Student: How does an antibody grip a largely helical surface where charged side chains crowd around a few greasy and aromatic ones? The target is a DUF7344 domain-containing protein from unclassified Candidatus Nanohaloarchaea, and the binder is an Fv, numbered sequentially along each chain.

Target: MSLDDTLRLLADEKRRDMLYALEKSDSDSFTYSEVIDALREGGEEMEDYRERLRLEMSHVHLPKMEVNGVVDYDESSEVITYESNEEIRELLGFVEELD

Starting Fv: VH: QVQLQESGPGLVKPSETLSLTCTVSGGSISISFYDWGWIRQPPGKGLEWIGSIGRFGVTYYNPSLKSRVTISVDTSKNQFSLKMNSMTAADTAVYYCARARFRYDEDTDELSSPSFDYWGQGTLVTVSS VL: QSALTQPPSVSGAPGQRVAISCTGSSANIGGGNDVHWYQQLPRTAPKLLIYGNDQRPSGVPDRFSGSQSGTSASLVITGLQPEDEADYFCQSFKDAGTLSVFGTGTKVTVL

Backbone model:
Amino acid sequence: MSLDDTLRLLADEKRRDMLYALEKSDSDSFTYSEVIDALREGGEEMEDYRERLRLEMSHVHLPKMEVNGVVDYDESSEVITYESNEEIRELLGFVEELD
Amino acid sequence: QVQLQESGPGLVKPSETLSLTCTVSGGSISISFYDWGWIRQPPGKGLEWIGSIGRFGVTYYNPSLKSRVTISVDTSKNQFSLKMNSMTAADTAVYYCARARFRYDEDTDELSSPSFDYWGQGTLVTVSS
Amino acid sequence: QSALTQPPSVSGAPGQRVAISCTGSSANIGGGNDVHWYQQLPRTAPKLLIYGNDQRPSGVPDRFSGSQSGTSASLVITGLQPEDEADYFCQSFKDAGTLSVFGTGTKVTVL
Repeated sequence: MSLDDTLRLLADEKRRDMLYALEKSDSDSFTYSEVIDALREGGEEMEDYRERLRLEMSHVHLPKMEVNGVVDYDESSEVITYESNEEIRELLGFVEELD
Repeated sequence: QVQLQESGPGLVKPSETLSLTCTVSGGSISISFYDWGWIRQPPGKGLEWIGSIGRFGVTYYNPSLKSRVTISVDTSKNQFSLKMNSMTAADTAVYYCARARFRYDEDTDELSSPSFDYWGQGTLVTVSS
Repeated sequence: QSALTQPPSVSGAPGQRVAISCTGSSANIGGGNDVHWYQQLPRTAPKLLIYGNDQRPSGVPDRFSGSQSGTSASLVITGLQPEDEADYFCQSFKDAGTLSVFGTGTKVTVL
């Protein structure tokens, strides 16, 4: 994955929040509901915001992460696997240190 | 061209489960900017959305029907299905499957509300003893 | 179930203009959700007529137009033709666009 592809992937706050949550999880395999639930650990959210987030995650964010090889989706089991890589971890670390 | 076709029984006994399948041809069911929906229309009445399913196994259901509806996908057959438990005479309707299309604008970061741009021909399901 | 409210019927002579209202609330149209419109000719499946409040799919004549304001939407048919005799349904959404809701339907009669 190129640096430009990585930077584009990290250019969205919601994608960064998801990646932070997935990196900190004890598991690398998730259902869709588990991915959404991982974002709750960042605080309470309005019901409408959460429902909008569900639409965007399934139609925008997860597809972009899949195309870049950051997640893999198995259609038959409906399992999402997070494919952590060092470039993502390092750049997330730098972004997290910025206030 | 994408085509959708409903299949299943035309007659269901009261209290039994309706099972319908929609076969998609001319395009893949596993495309992230499409959801796949079921809509019904009682004879002489309006349209009622039952539910939709998208990629990643994400489902949305009409709250009034949620307790007895399940929608699923079989990607190997390019099909999605509806199961509705505890059928009554009030469930007699034409059942449609349809493709729900989302549009995403990268410049504004806006995801559109989905429109049902392709519909099956519909199948009449009668609930009668 | 809560539906969007439409007049049960409207009528007009050929060449005239008719308007169909779709009345919602802050929970649906008024919550920033798009309105779509469908035409259902007798004994056929619905067909997408207008999406995103005011956009026409390819093949839909420009005598069909949509608009949205506040908690309501409107479909206008100008130059009414006999083949426009059909049922028309609006659609919007609840819960931030995740739950679809249809209007009650309007029968257009061409006199």

Tutor: It has to cover the nonpolar patches while accommodating the polar groups beside them. Every structure and binding verdict here comes from computation, not experiment.

Student: The first trial is heavy-chain D35S/D109G. Asp35 hydrogen-bonds to target His59, and Asp109 sits near the like-charged target Asp12. What happens?

Tutor: Computed binding goes down. Gly109's backbone bonds to target Lys14, but Ser35 only grazes His59. Losing the histidine bond may outweigh any charge relief, though the mutations are not separated.

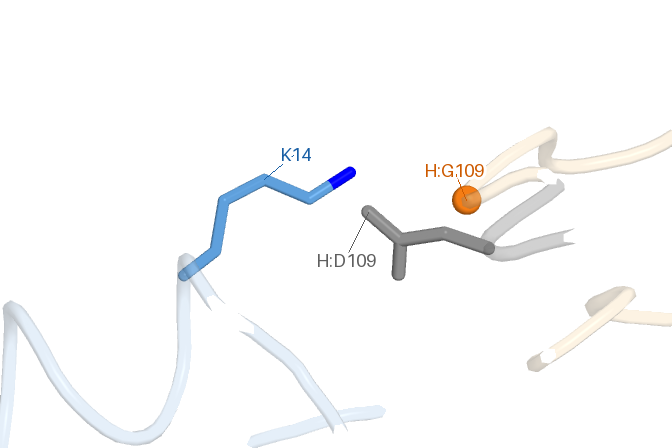
Heavy-chain D109G near target Lys14, with the old binder laid onto the new pose; close-ups show old side chains gray, new ones orange and target residues blue. Only one of the repeated predictions is pictured each time, with dashes for its possible hydrogen bonds; the discussion ignores those that don't recur across predictions.

Student: What about heavy-chain V58D? The valine in CDR-H2 rests against target Tyr32.

Tutor: That is predicted to strengthen binding, and it becomes the incumbent. Aspartate keeps the Tyr32 contact and hydrogen-bonds to target Ser58, probably satisfying a hydroxyl that valine cannot.

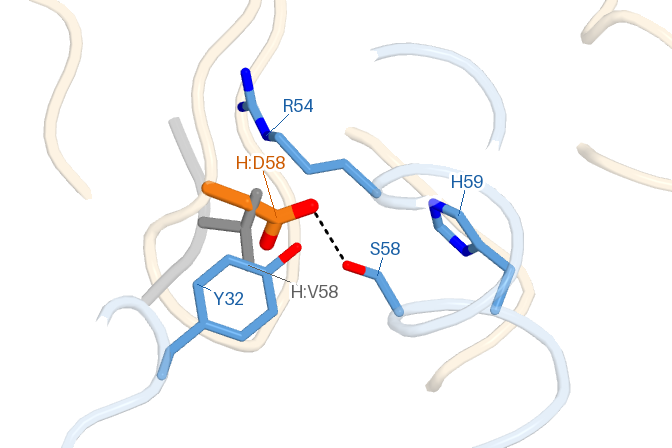
Heavy-chain V58D with target Tyr32, Arg54, Ser58 and His59.

Student: Next is heavy-chain F102H, in CDR-H3, where the phenylalanine lies against target Leu55 and His59.

Tutor: A predicted loss. Histidine touches both and even hydrogen-bonds to His59, but a smaller, more polar ring likely covers the leucine less well.

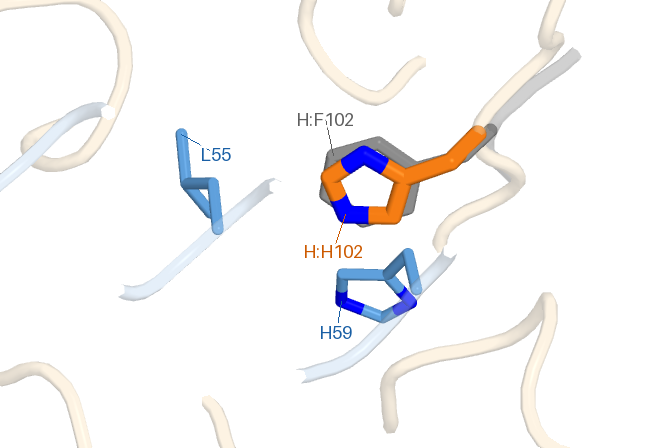
Heavy-chain F102H with target Leu55 and His59.

Student: And heavy-chain D58Y, replacing the aspartate that meets target Tyr32 and Ser58?

Tutor: It is predicted to weaken binding. Tyrosine contacts target Tyr32 and Arg54 but gives up the Ser58 bond, which the extra surface apparently cannot repay.

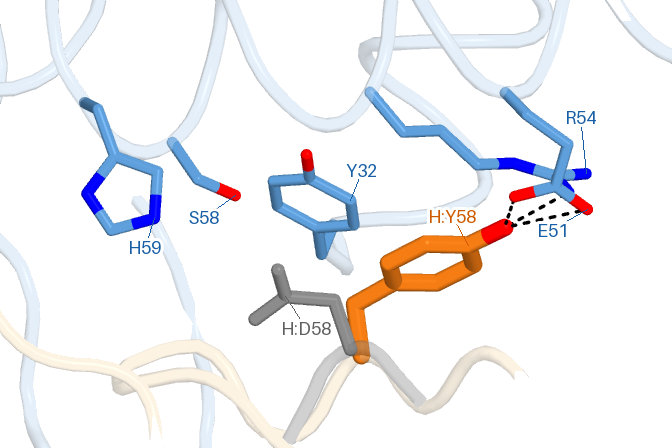
Heavy-chain D58Y with target Tyr32, Glu51, Arg54, Ser58 and His59.

Student: Heavy-chain F102G removes the ring over target Leu55 and His59. How does it fare?

Tutor: Computed binding falls sharply, and the model cannot place the antibody reliably. Together with the histidine result, this suggests that a large hydrophobic side chain here anchors the complex.

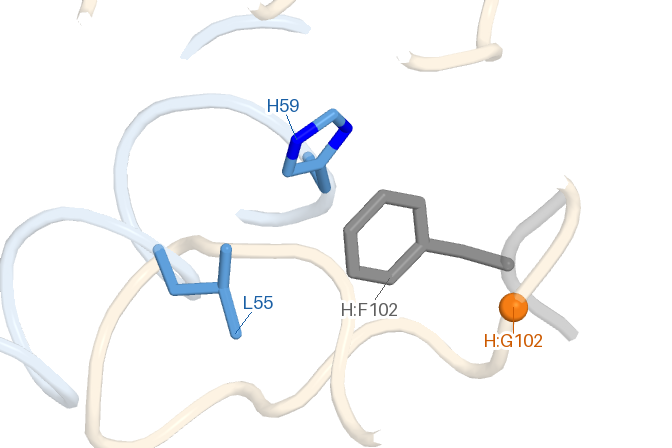
Heavy-chain F102G laid onto the earlier design's pose, with target Leu55 and His59.

Student: What of heavy-chain F33G? This CDR-H1 phenylalanine only brushes target His59.

Tutor: A predicted gain, so it joins Asp58 in the incumbent. Glycine is just as marginal at His59, and neighboring heavy-chain Ser32 loses its hold on target His59 and Pro63. The contacts do not explain the gain; perhaps the loop settles more easily.

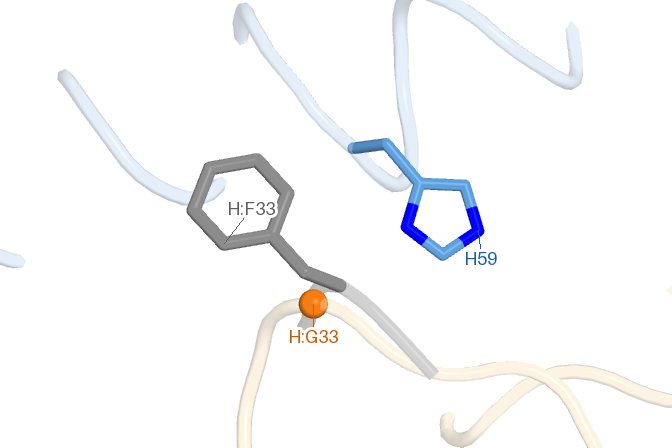
Heavy-chain F33G with target His59.

Student: Then heavy-chain G57A, at a glycine with no lasting target contact?

Tutor: Computed binding is essentially unchanged, and the incumbent stays. The methyl reaches target Glu78, but a few contacts elsewhere slip, possibly cancelling any benefit.

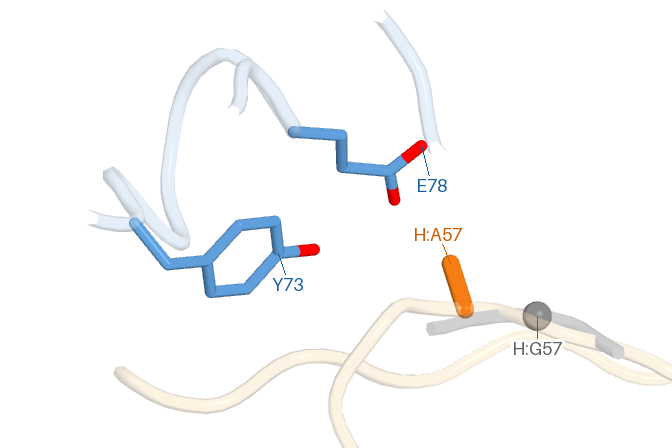
Heavy-chain G57A with target Tyr73 and Glu78.

Student: Heavy-chain D109E lengthens the acid beside target Asp12. Does that matter?

Tutor: The prediction hardly moves, so Asp109 remains. Glutamate makes no consistent target contact, which suggests that the nearby like charges cost little.

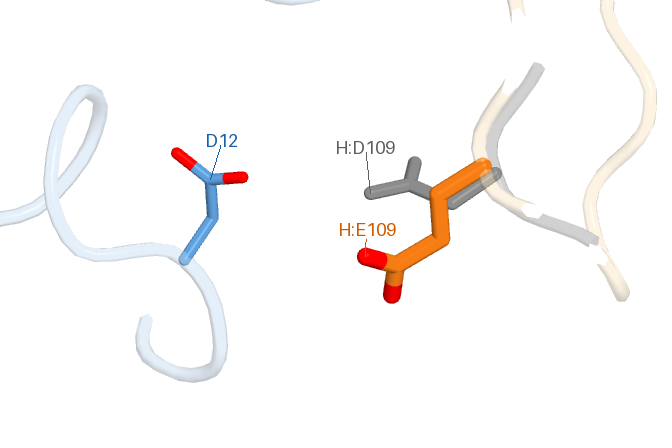
Heavy-chain D109E with target Asp12.

Student: In the incumbent, heavy-chain Ser30 touches and hydrogen-bonds to target Glu75. What does S30G do?

Tutor: Predicted binding stays about level, and the serine is kept. Glycine scarcely reaches Glu75, so that bond looks dispensable, although small contacts gained elsewhere may compensate.

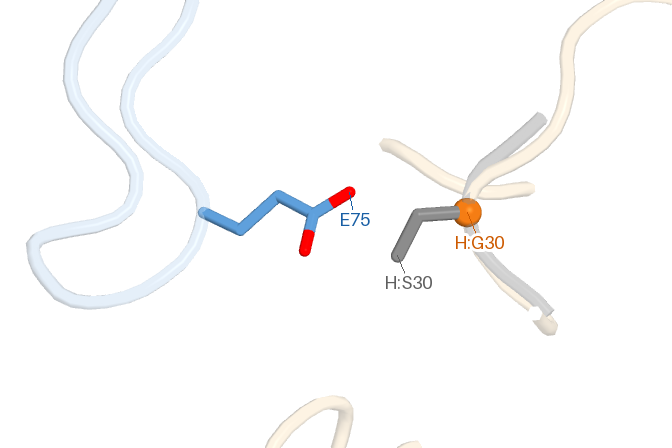
Heavy-chain S30G with target Glu75.

Student: Now heavy-chain Y34Q/D35T. Tyr34 skims target His59, while Asp35 hydrogen-bonds to it.

Tutor: A large predicted loss, with no trustworthy docking arrangement. Both trials that replace Asp35 lose, hinting that its bond matters, but neither isolates it, and Tyr34 might support the loop.

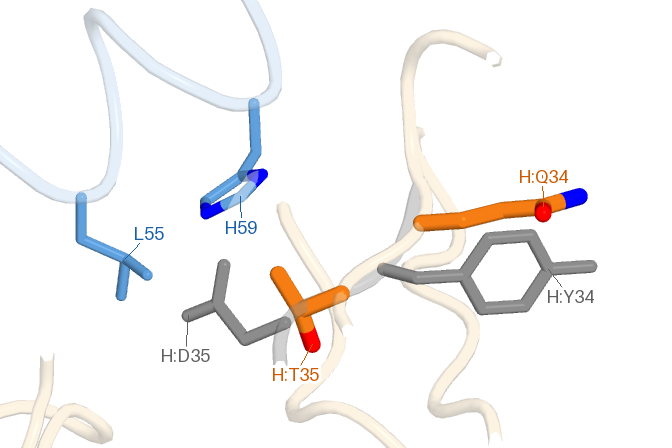
Heavy-chain Y34Q/D35T with target Leu55 and His59.

Student: How about heavy-chain F56I? The ring sits among target Tyr32, Ser58, Leu62 and Tyr73.

Tutor: That is predicted to weaken binding greatly. Isoleucine no longer reaches Leu62, and heavy-chain Asp58 loses its contacts with target Tyr32 and Ser58. A shorter, branched side chain probably underfills the pocket and unsettles its neighbors.

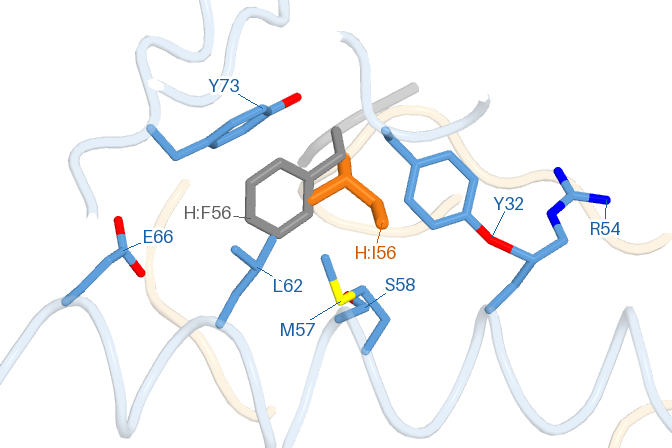
Heavy-chain F56I with target Tyr32, Arg54, Met57, Ser58, Leu62, Glu66 and Tyr73.

Student: And heavy-chain L111F, where the leucine nestles against target Leu55, His59 and Val60?

Tutor: Computed binding drops steeply. Phenylalanine keeps those partners and adds target Glu56, yet heavy-chain Tyr60 loses its contact and backbone bond with target Leu55. The bulkier ring may wedge the surfaces apart.

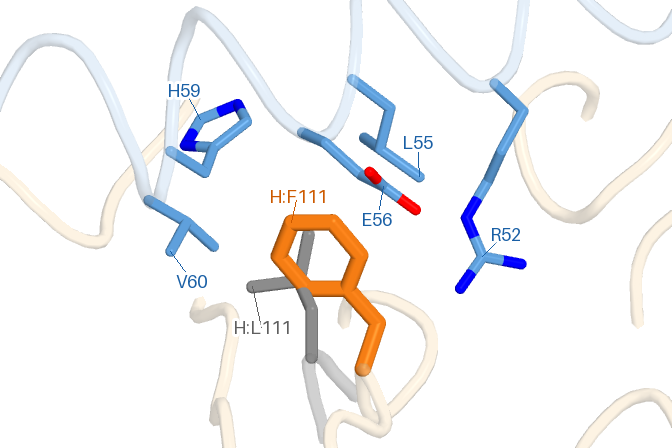
Heavy-chain L111F with target Arg52, Leu55, Glu56, His59 and Val60.

Student: Take heavy-chain F56Y/G57A. Phe56 contacts target Tyr32, Ser58, Leu62 and Tyr73, and Gly57 has no regular partner.

Tutor: The pair is predicted to strengthen binding, and both enter the incumbent. Tyr56 retains the ring's contacts, adds target Pro63 and Ile80, and hydrogen-bonds to target Glu66, while Ala57 meets target Glu78. Since G57A alone is neutral, the tyrosine probably supplies the gain, filling the pocket while offering a hydroxyl to the acid.

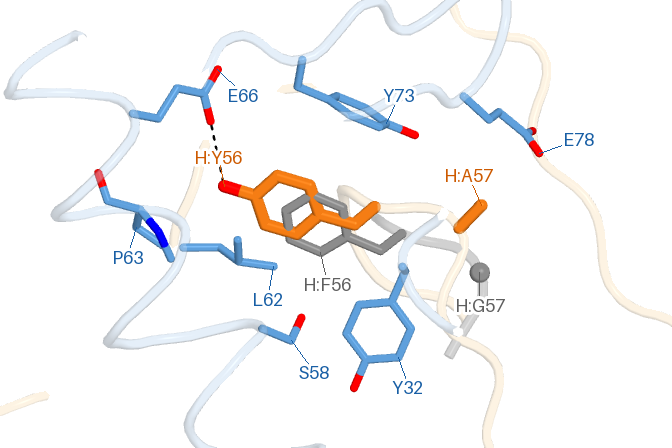
Heavy-chain F56Y/G57A with target Tyr32, Ser58, Leu62, Pro63, Glu66, Tyr73 and Glu78.

Student: What about heavy-chain D58M? The aspartate still touches target Tyr32 and bonds to target Ser58.

Tutor: Computed binding goes down. Methionine lies along target Tyr32, Arg54 and Ser58 without making the hydrogen bond. Like valine and tyrosine, it seems a poorer partner for that serine than a compact carboxylate.

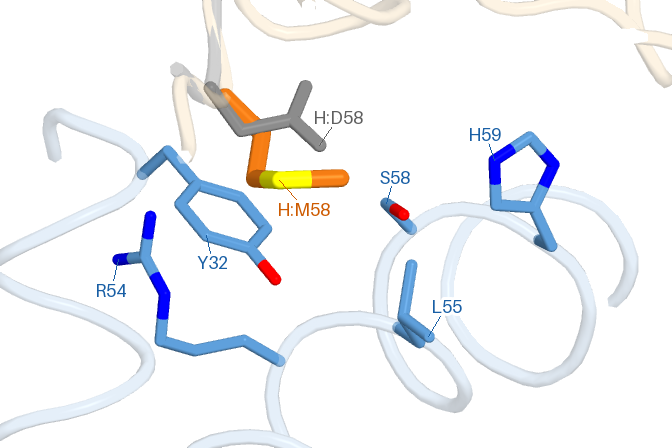
Heavy-chain D58M with target Tyr32, Arg54, Leu55, Ser58 and His59.

Student: Heavy-chain Y56F/D58V restores the starting residues where the incumbent bonds to target Glu66 and Ser58. What follows?

Tutor: A predicted loss. Most of the packing survives, but both bonds go, and heavy-chain Tyr60 bonding to target Ser58 instead does not make up for it. This fits the earlier trials without showing how the cost divides.

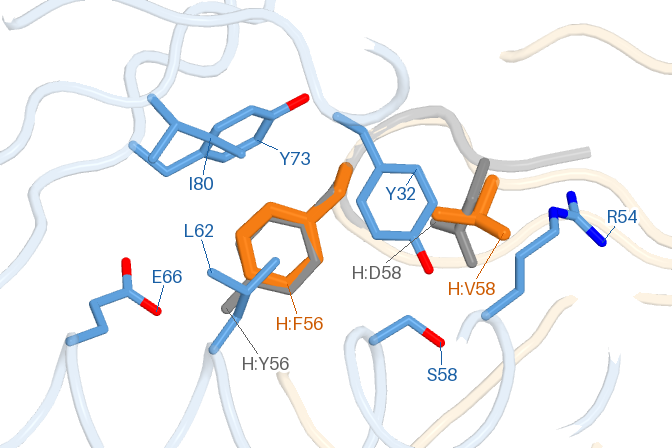
Heavy-chain Y56F/D58V with target Tyr32, Arg54, Ser58, Leu62, Glu66, Tyr73 and Ile80.

Student: Which design is best overall?

Tutor: The one carrying heavy-chain F33G/F56Y/G57A/V58D. Its interface is confidently modelled, and its predicted binding is far better than the starting design's.

Final Fv: VH: QVQLQESGPGLVKPSETLSLTCTVSGGSISISGYDWGWIRQPPGKGLEWIGSIGRYADTYYNPSLKSRVTISVDTSKNQFSLKMNSMTAADTAVYYCARARFRYDEDTDELSSPSFDYWGQGTLVTVSS VL: QSALTQPPSVSGAPGQRVAISCTGSSANIGGGNDVHWYQQLPRTAPKLLIYGNDQRPSGVPDRFSGSQSGTSASLVITGLQPEDEADYFCQSFKDAGTLSVFGTGTKVTVL

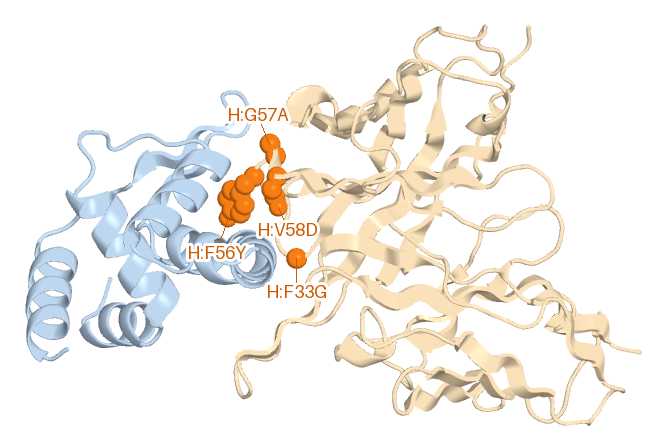
The whole final complex, with the target pale blue, the binder pale orange and side chains that differ from the start as orange spheres.

Student: So what does this target want from a binder?

Tutor: The predictions favor well-fitted hydrophobic side chains with polar partners beside them, mainly on the heavy chain. Position 56 wants an aromatic ring, preferably tyrosine, in the pocket around target Tyr32, Leu62 and Tyr73, with its hydroxyl reaching target Glu66. Position 58 prefers aspartate, facing target Ser58. Over target Leu55 and His59, phenylalanine suits position 102 and leucine suits 111.

Heavy-chain Asp35 is probably worth keeping for target His59, and glycine beats phenylalanine at 33. Salt bridges from heavy-chain Arg55 to target Glu66 and Glu75, and from heavy-chain Glu106 to target Lys64, appear in both the starting and final models but go untested. Heavy-chain positions 30, 57 and 109 tolerate the small changes tried singly.

The predictions argue against shrinking the rings at 56 or 102, enlarging 111, or trading the hydrogen bond at 58 for more surface.